User: The target is a DUF357 domain-containing protein.

Target sequence: MEKLKEETLKMLEKIEPLVDRIKITDEKGEEMLTNMKAYIADSKHFLNNKDFIKAFESVVWSWAILEICEELEVLKIEK

Starting nanobody: QVQLQESGGGLVQPGGSLRLSCAASGTDLSINPVGWYRQAPGKERELVASIIPGDRTLYAESVEGRFTISRDNVKNTLYLQMNSLKPEDTAMYYCRDFFNRSWGQGTQVTVSS

The predicted pose of the binder on its target:
Amino acid sequence: MEKLKEETLKMLEKIEPLVDRIKITDEKGEEMLTNMKAYIADSKHFLNNKDFIKAFESVVWSWAILEICEELEVLKIEK
Amino acid sequence: QVQLQESGGGLVQPGGSLRLSCAASGTDLSINPVGWYRQAPGKERELVASIIPGDRTLYAESVEGRFTISRDNVKNTLYLQMNSLKPEDTAMYYCRDFFNRSWGQGTQVTVSS
Repeated sequence: MEKLKEETLKMLEKIEPLVDRIKITDEKGEEMLTNMKAYIADSKHFLNNKDFIKAFESVVWSWAILEICEELEVLKIEK
Repeated sequence: QVQLQESGGGLVQPGGSLRLSCAASGTDLSINPVGWYRQAPGKERELVASIIPGDRTLYAESVEGRFTISRDNVKNTLYLQMNSLKPEDTAMYYCRDFFNRSWGQGTQVTVSS
């Protein structure tokens, strides 16, 4: 539990600044960005409720969406 | 320990079809984000198809409408149905589990007349 909480917080700390720098490059990107933000919010919700398994899964899923969408050029991260 | 094994590649004529399979152990493909990559000789590996959380599918523009990714949760197997194959689809195809960052060994697809 402590390990999942710690890892979840670390992943949230890294992904949230990236969200602010996302540029949509395809019309599918708006939906994917919305989904990504929803999973980030879910992760925080589950952390607050001490459901560390669901909190961890949610943030991992947000990262997966970002990685996939960037590789498929549906969105990109600006510097 | 996650293991991914691809199969179903081969030689096919332009316009033909192939179905690739990726059998998995040590991971649950029914819930993990997964995808298919390909790498042609001298080129970088590229993601061509994916299933993300919520069972949403995303495809590279170059294969959209021709390729279909799917999975069989009972067999813990990921599939790529490839239709209307073109010579530019020639590559080694790999499956990937994004949760565990794991790769298979690859299966060769060759499209030539």

All structures and binding effects here are predictions from computer models, not measurements.

Numbering sequentially along each chain, what do the nanobody replacements Pro33Ile and Phe98Tyr do?

Expert: Together they are predicted to diminish binding. In the starting design, Pro33 in CDR1 rests against the target's Trp61 and Ala64, and Phe98 in CDR3 against its Glu67 and Ile68. The candidate has no reliable docked position, so its new contacts are unknown.

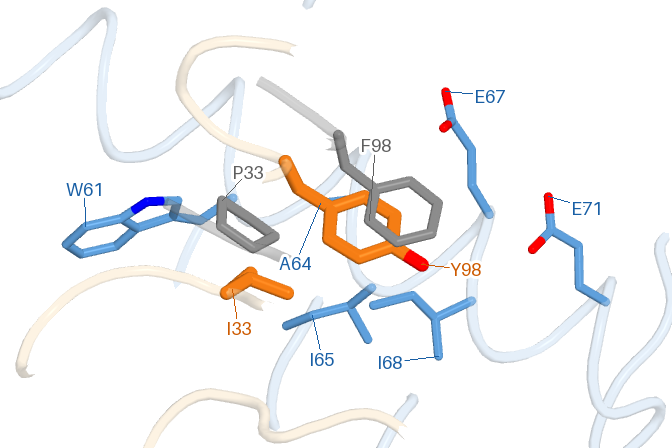
Pro33Ile and Phe98Tyr near Trp61, Ala64, Glu67 and Ile68, with old side chains gray, new ones orange and target residues blue. Here and below, any dashes link polar atoms that lie close in one sampled model; some don't hold up in repeat predictions, and the text doesn't count them.

User: What about Leu58Val with Phe99Trp?

Expert: This pair is expected to reduce affinity. Leu58 in CDR2 meets the target's Met32, while Phe99 in CDR3 covers its Phe56 and Val60. Valine may reach too little or tryptophan may crowd the patch, but the candidate's placement is too uncertain to tell.

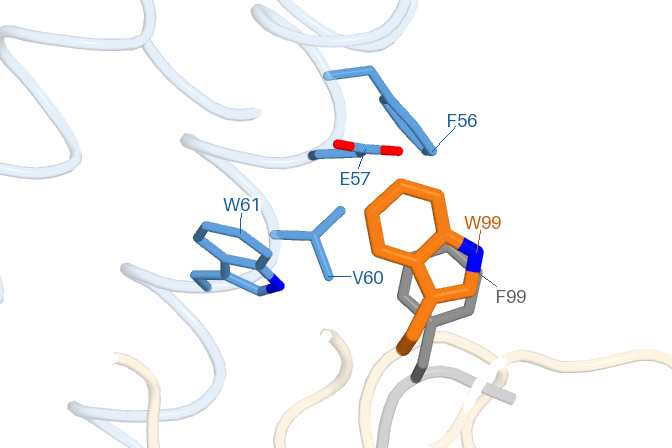
Phe99Trp beside the target's Phe56 and Val60.

User: And Ser50Thr with Phe98Trp?

Expert: The candidate is predicted to diminish binding. Ser50 in CDR2 and Phe98 both touch the target's Ile68. Enlarging both could overfill the space around it, though no dependable model shows this.

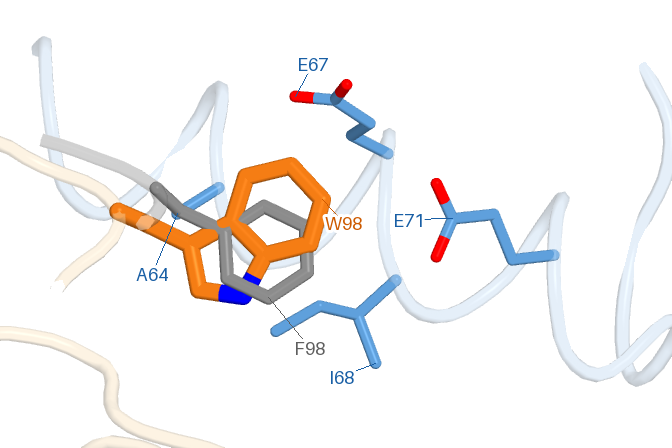
Phe98Trp near the target's Glu67 and Ile68.

User: Suppose Pro33Ile and Phe98Tyr are joined by Val34Leu?

Expert: That too is expected to reduce affinity. Val34 in CDR1 has no lasting contact with the target, and lengthening it does not rescue the other replacements. The binding arrangement remains unresolved.

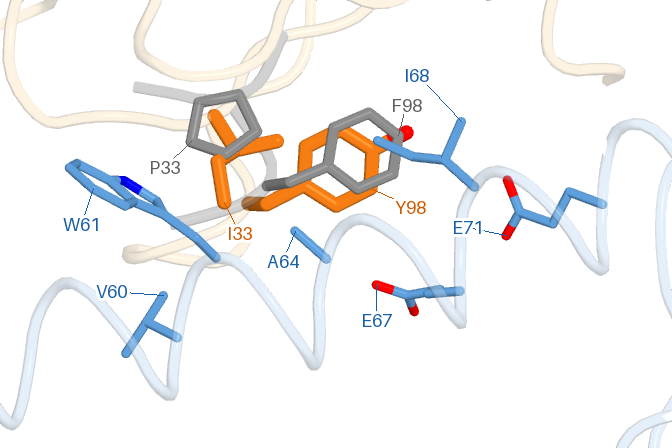
Pro33Ile and Phe98Tyr with the target's Trp61, Ala64, Glu67 and Ile68.

User: How does Pro33Ile fare alone?

Expert: Even alone, it is predicted to diminish binding. Proline's compact ring sits against the target's Trp61 and Ala64 and also restrains the nanobody's backbone. Isoleucine stays nonpolar but may lose that fit, and the candidate cannot be placed reliably.

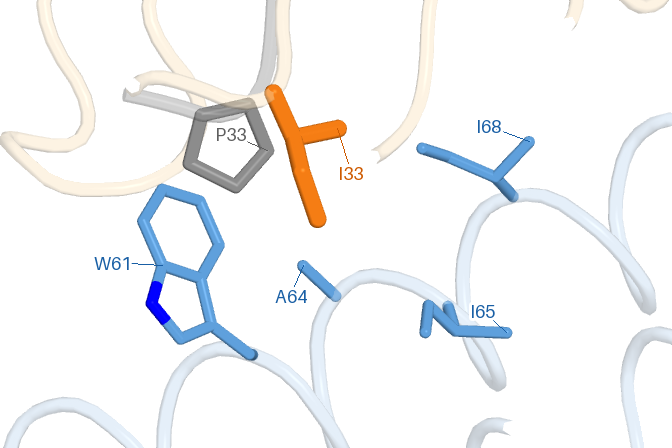
Pro33Ile next to the target's Trp61 and Ala64.

User: What happens with Ser50Pro?

Expert: It is expected to reduce affinity. The small serine lies against the target's Ile68. Proline removes a hydroxyl and a backbone hydrogen-bond donor, which might disturb the local structure, although its contacts cannot be established.

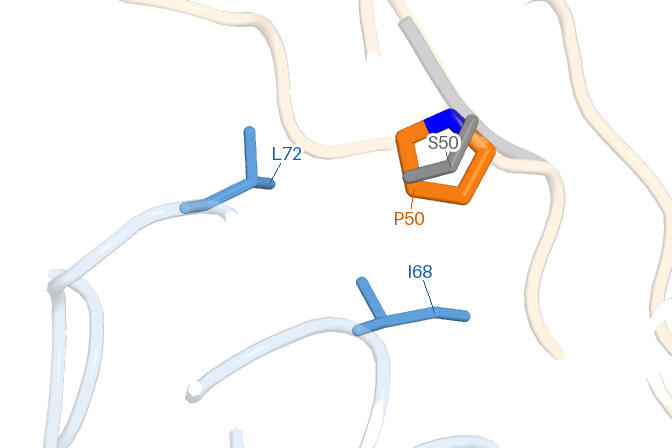
Ser50Pro near the target's Ile68 and Leu72.

User: How about Pro33Val, Pro53Phe and Arg56Thr?

Expert: The combination is predicted to diminish binding, so the start remains the working design. Besides losing Pro33, it replaces Pro53, which nestles among the target's Tyr39, Trp61 and Ile65, and removes Arg56's salt bridge to the target's Glu31. No trustworthy arrangement emerges, and the individual effects cannot be separated.

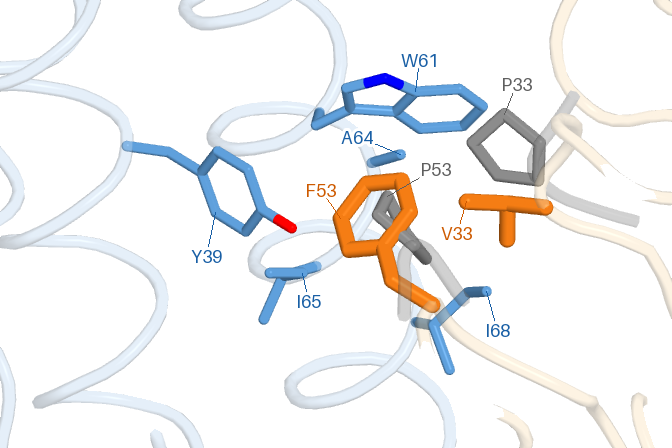
Pro33Val and Pro53Phe near the target's Tyr39, Trp61, Ala64 and Ile65.

User: What do Ile31Asn, Arg56Ile and Phe99Leu do?

Expert: These are predicted to boost binding, and all three enter the working design. Position 56 in CDR2 trades its salt bridge with the target's Glu31 for nonpolar contact with Met32. Leu99 keeps the target's Val60 but leaves Phe56, and position 31 in CDR1 only grazes the target's Trp61, before and after.

Nearby, the nanobody's Ile52 gains the target's Ile65, Leu58 shifts from the target's Met32 to Lys28, and framework Glu64 loses its salt bridge to that lysine. Better nonpolar fit may outweigh the lost charge pairs, but no single replacement can take the credit.

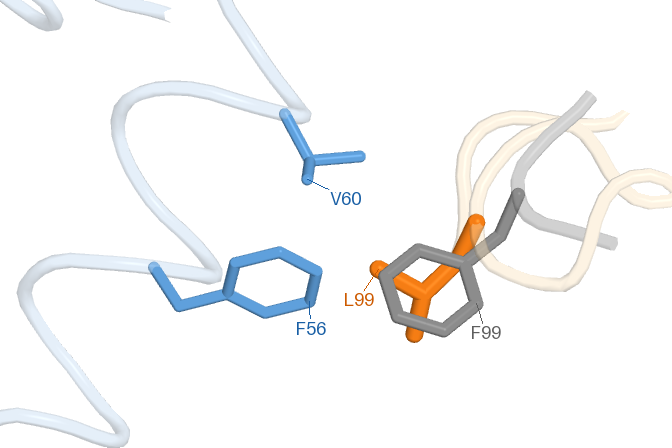
Phe99Leu with the target's Phe56 and Val60.

User: Does Tyr59Phe matter?

Expert: It is predicted to leave binding essentially unchanged and is not kept. Either ring at this CDR2 position just brushes the target's Leu72, so the hydroxyl seems to contribute little.

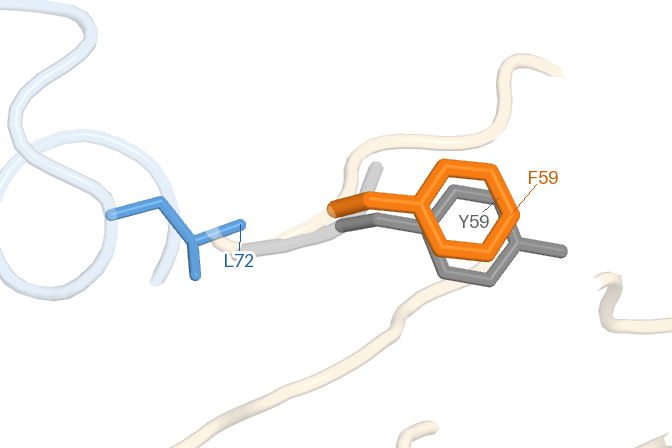
Tyr59Phe near the target's Leu72.

User: And Gly54Thr with Tyr59Thr?

Expert: They are expected to reduce affinity sharply. Gly54 only skims the target's Tyr39, as Tyr59 does its Leu72, so those contacts hardly explain the result, and the new ones are uncertain. CDR2 may need glycine's backbone freedom or an aromatic ring at 59 to hold its shape.

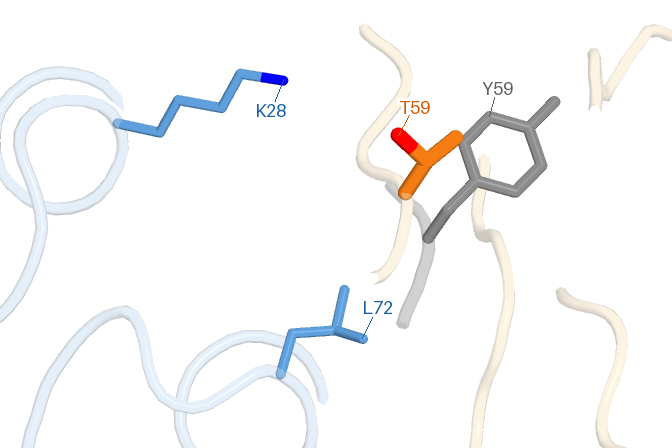
Tyr59Thr with the target's Lys28 and Leu72.

User: What about Leu58Tyr?

Expert: This replacement is predicted to diminish binding greatly. Leu58 leans against the target's Lys28, whose long side chain offers a nonpolar stem. A broad, rigid tyrosine may not fit there, though the candidate yields no convincing complex to check.

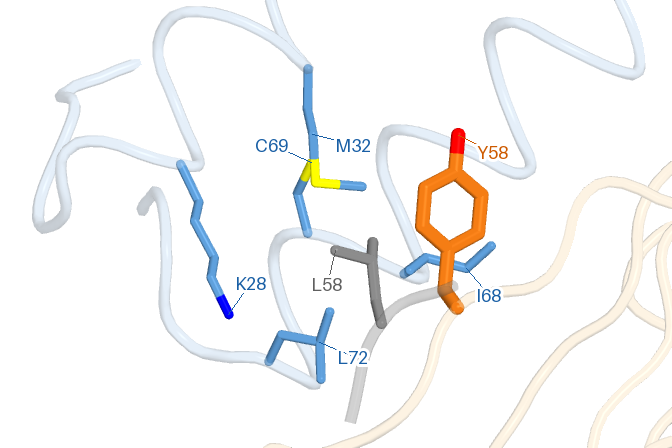
Leu58Tyr near the target's Lys28, Met32 and Leu72.

User: And Leu58Gln with Tyr59Asp?

Expert: Again, the candidate is expected to reduce affinity severely. It puts polar and charged groups where leucine met the target's Lys28 and tyrosine brushed its Leu72. Losing nonpolar surface is a plausible cause, but the docking is unreliable and either replacement could be responsible.

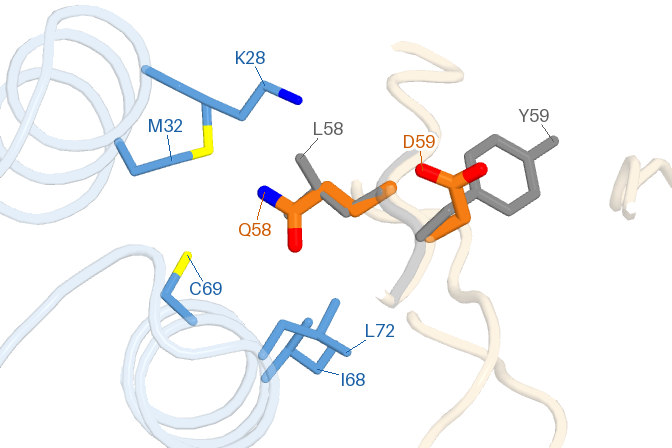
Leu58Gln and Tyr59Asp, laid onto the working design's pose, near the target's Lys28 and Leu72.

User: What comes of Ser50Trp with Ile52Trp?

Expert: The pair is predicted to diminish binding substantially. Ser50 already touches the target's Ile68, and Ile52 contacts its Met32, Ile65 and Ile68. Two large indole rings probably exceed the available room, although their positions are unresolved.

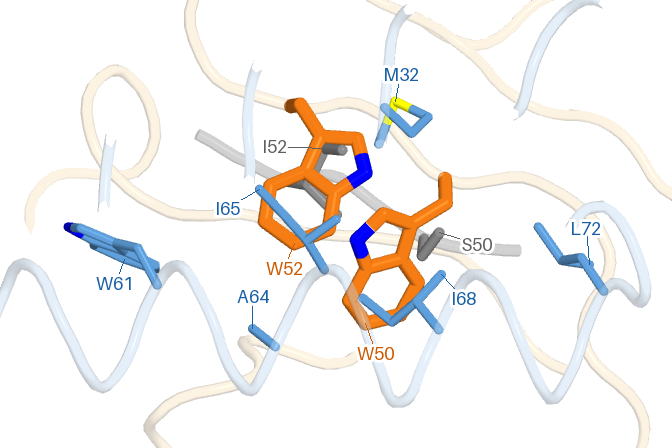
Ser50Trp and Ile52Trp by the target's Met32, Ile65 and Ile68.

User: What does Phe98Tyr do by itself?

Expert: It is expected to enhance affinity and joins the working design. The ring stays against the target's Ala64 and Ile68 while giving up Glu67, and the nanobody's Arg101 gains a salt bridge to the target's Glu7. The hydroxyl shows no hydrogen bond to the target, so the benefit may come from a small shift in CDR3. The earlier candidates carrying this tyrosine also had Pro33Ile, which may have masked its value.

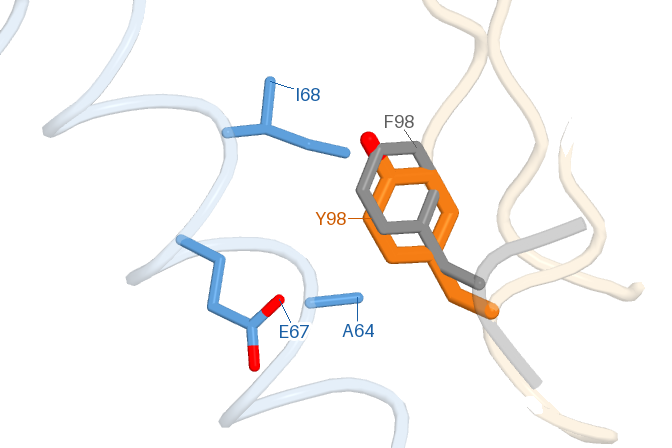
Phe98Tyr against the target's Ala64, Glu67 and Ile68.

User: How does Pro33Ile behave in this background?

Expert: Here it is predicted to diminish binding steeply. Isoleucine still reaches the target's Trp61 and Ala64, but contacts fall away elsewhere. The nanobody's Tyr37 no longer nestles against the target's Glu71, Ile52 leaves the target's Ile68, and Arg101 loses its salt bridge. This suggests that proline helps seat the wider interface.

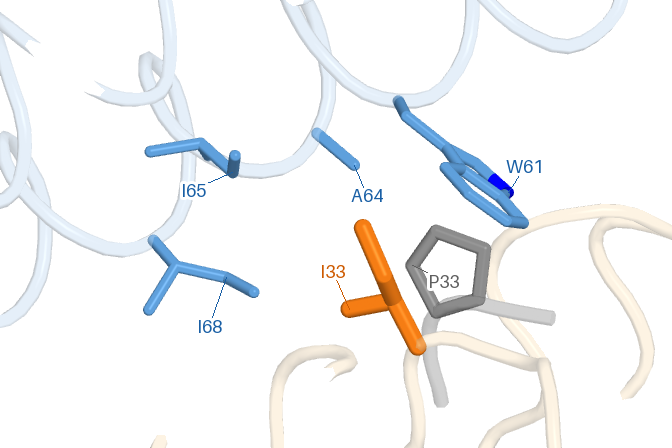
Pro33Ile with the target's Trp61, Ala64 and Ile68.

User: What about Ile52Leu with Arg101Asn?

Expert: Together they are predicted to boost binding, and both are kept. Leu52 retains the target's Ile65 and Ile68 but releases Met32. Asn101 in CDR3 gives up the salt bridge to the target's Glu7 and finds no steady partner. In the framework, Tyr37 loses its contact and hydrogen bond with the target's Glu71, while Leu47 gains a backbone hydrogen bond to it. Leucine's different branching may fit better, but these contacts do not clearly explain the gain or assign it to either replacement.

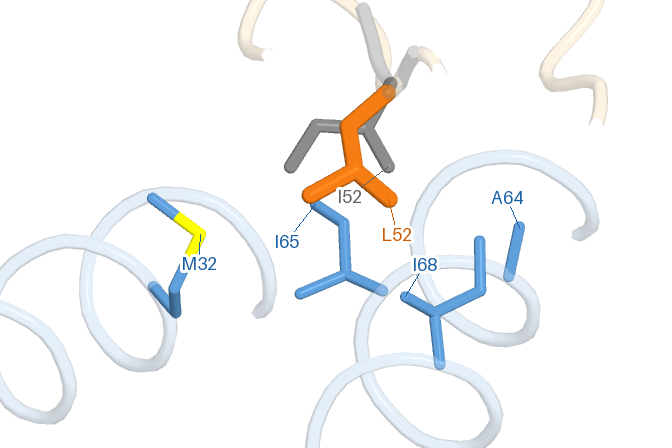
Ile52Leu near the target's Met32, Ile65 and Ile68.

User: Which design is best overall?

Expert: That last candidate, which is expected to enhance affinity greatly over the start and has a confidently modelled interface. It carries Ile31Asn, Ile52Leu, Arg56Ile, Phe98Tyr, Phe99Leu and Arg101Asn.

Final nanobody: QVQLQESGGGLVQPGGSLRLSCAASGTDLSNNPVGWYRQAPGKERELVASILPGDITLYAESVEGRFTISRDNVKNTLYLQMNSLKPEDTAMYYCRDYLNNSWGQGTQVTVSS

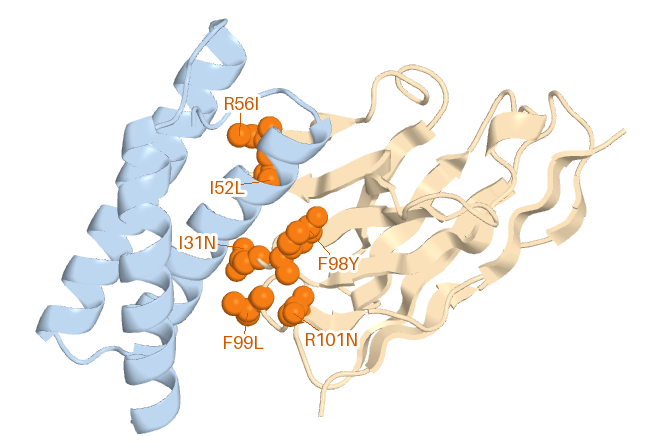
The final complex, with the target pale blue, the nanobody pale orange and side chains that differ from the start as orange spheres.

User: What does this target want from a binder?

Expert: The predictions favor closely fitted, mostly nonpolar side chains against its helices. The target's Ile68 is central, surrounded by the nanobody's Leu47, small Ser50, aliphatic Leu52 and aromatic Tyr98. The nanobody's compact Pro33 and Pro53 flank the target's Trp61. Medium-sized aliphatic residues suit the edges, with Ile56 on the target's Met32, Leu58 on its Lys28, and Leu99 on its Phe56, Glu57 and Val60.

Polar support comes from Arg96's salt bridge to the target's Glu67 and Leu47's backbone hydrogen bond to its Glu71. The salt bridges from nanobody positions 56, 64 and 101 appear dispensable, and position 59 accepts tyrosine or phenylalanine.

The clearest replacements to avoid are Pro33Ile, Ser50Pro and Leu58Tyr, each unfavorable alone. The predictions also discourage tryptophan at 50, 52, 98 or 99, and the loss of Pro53, Gly54 or the ring at 59, though that evidence comes only from combined replacements.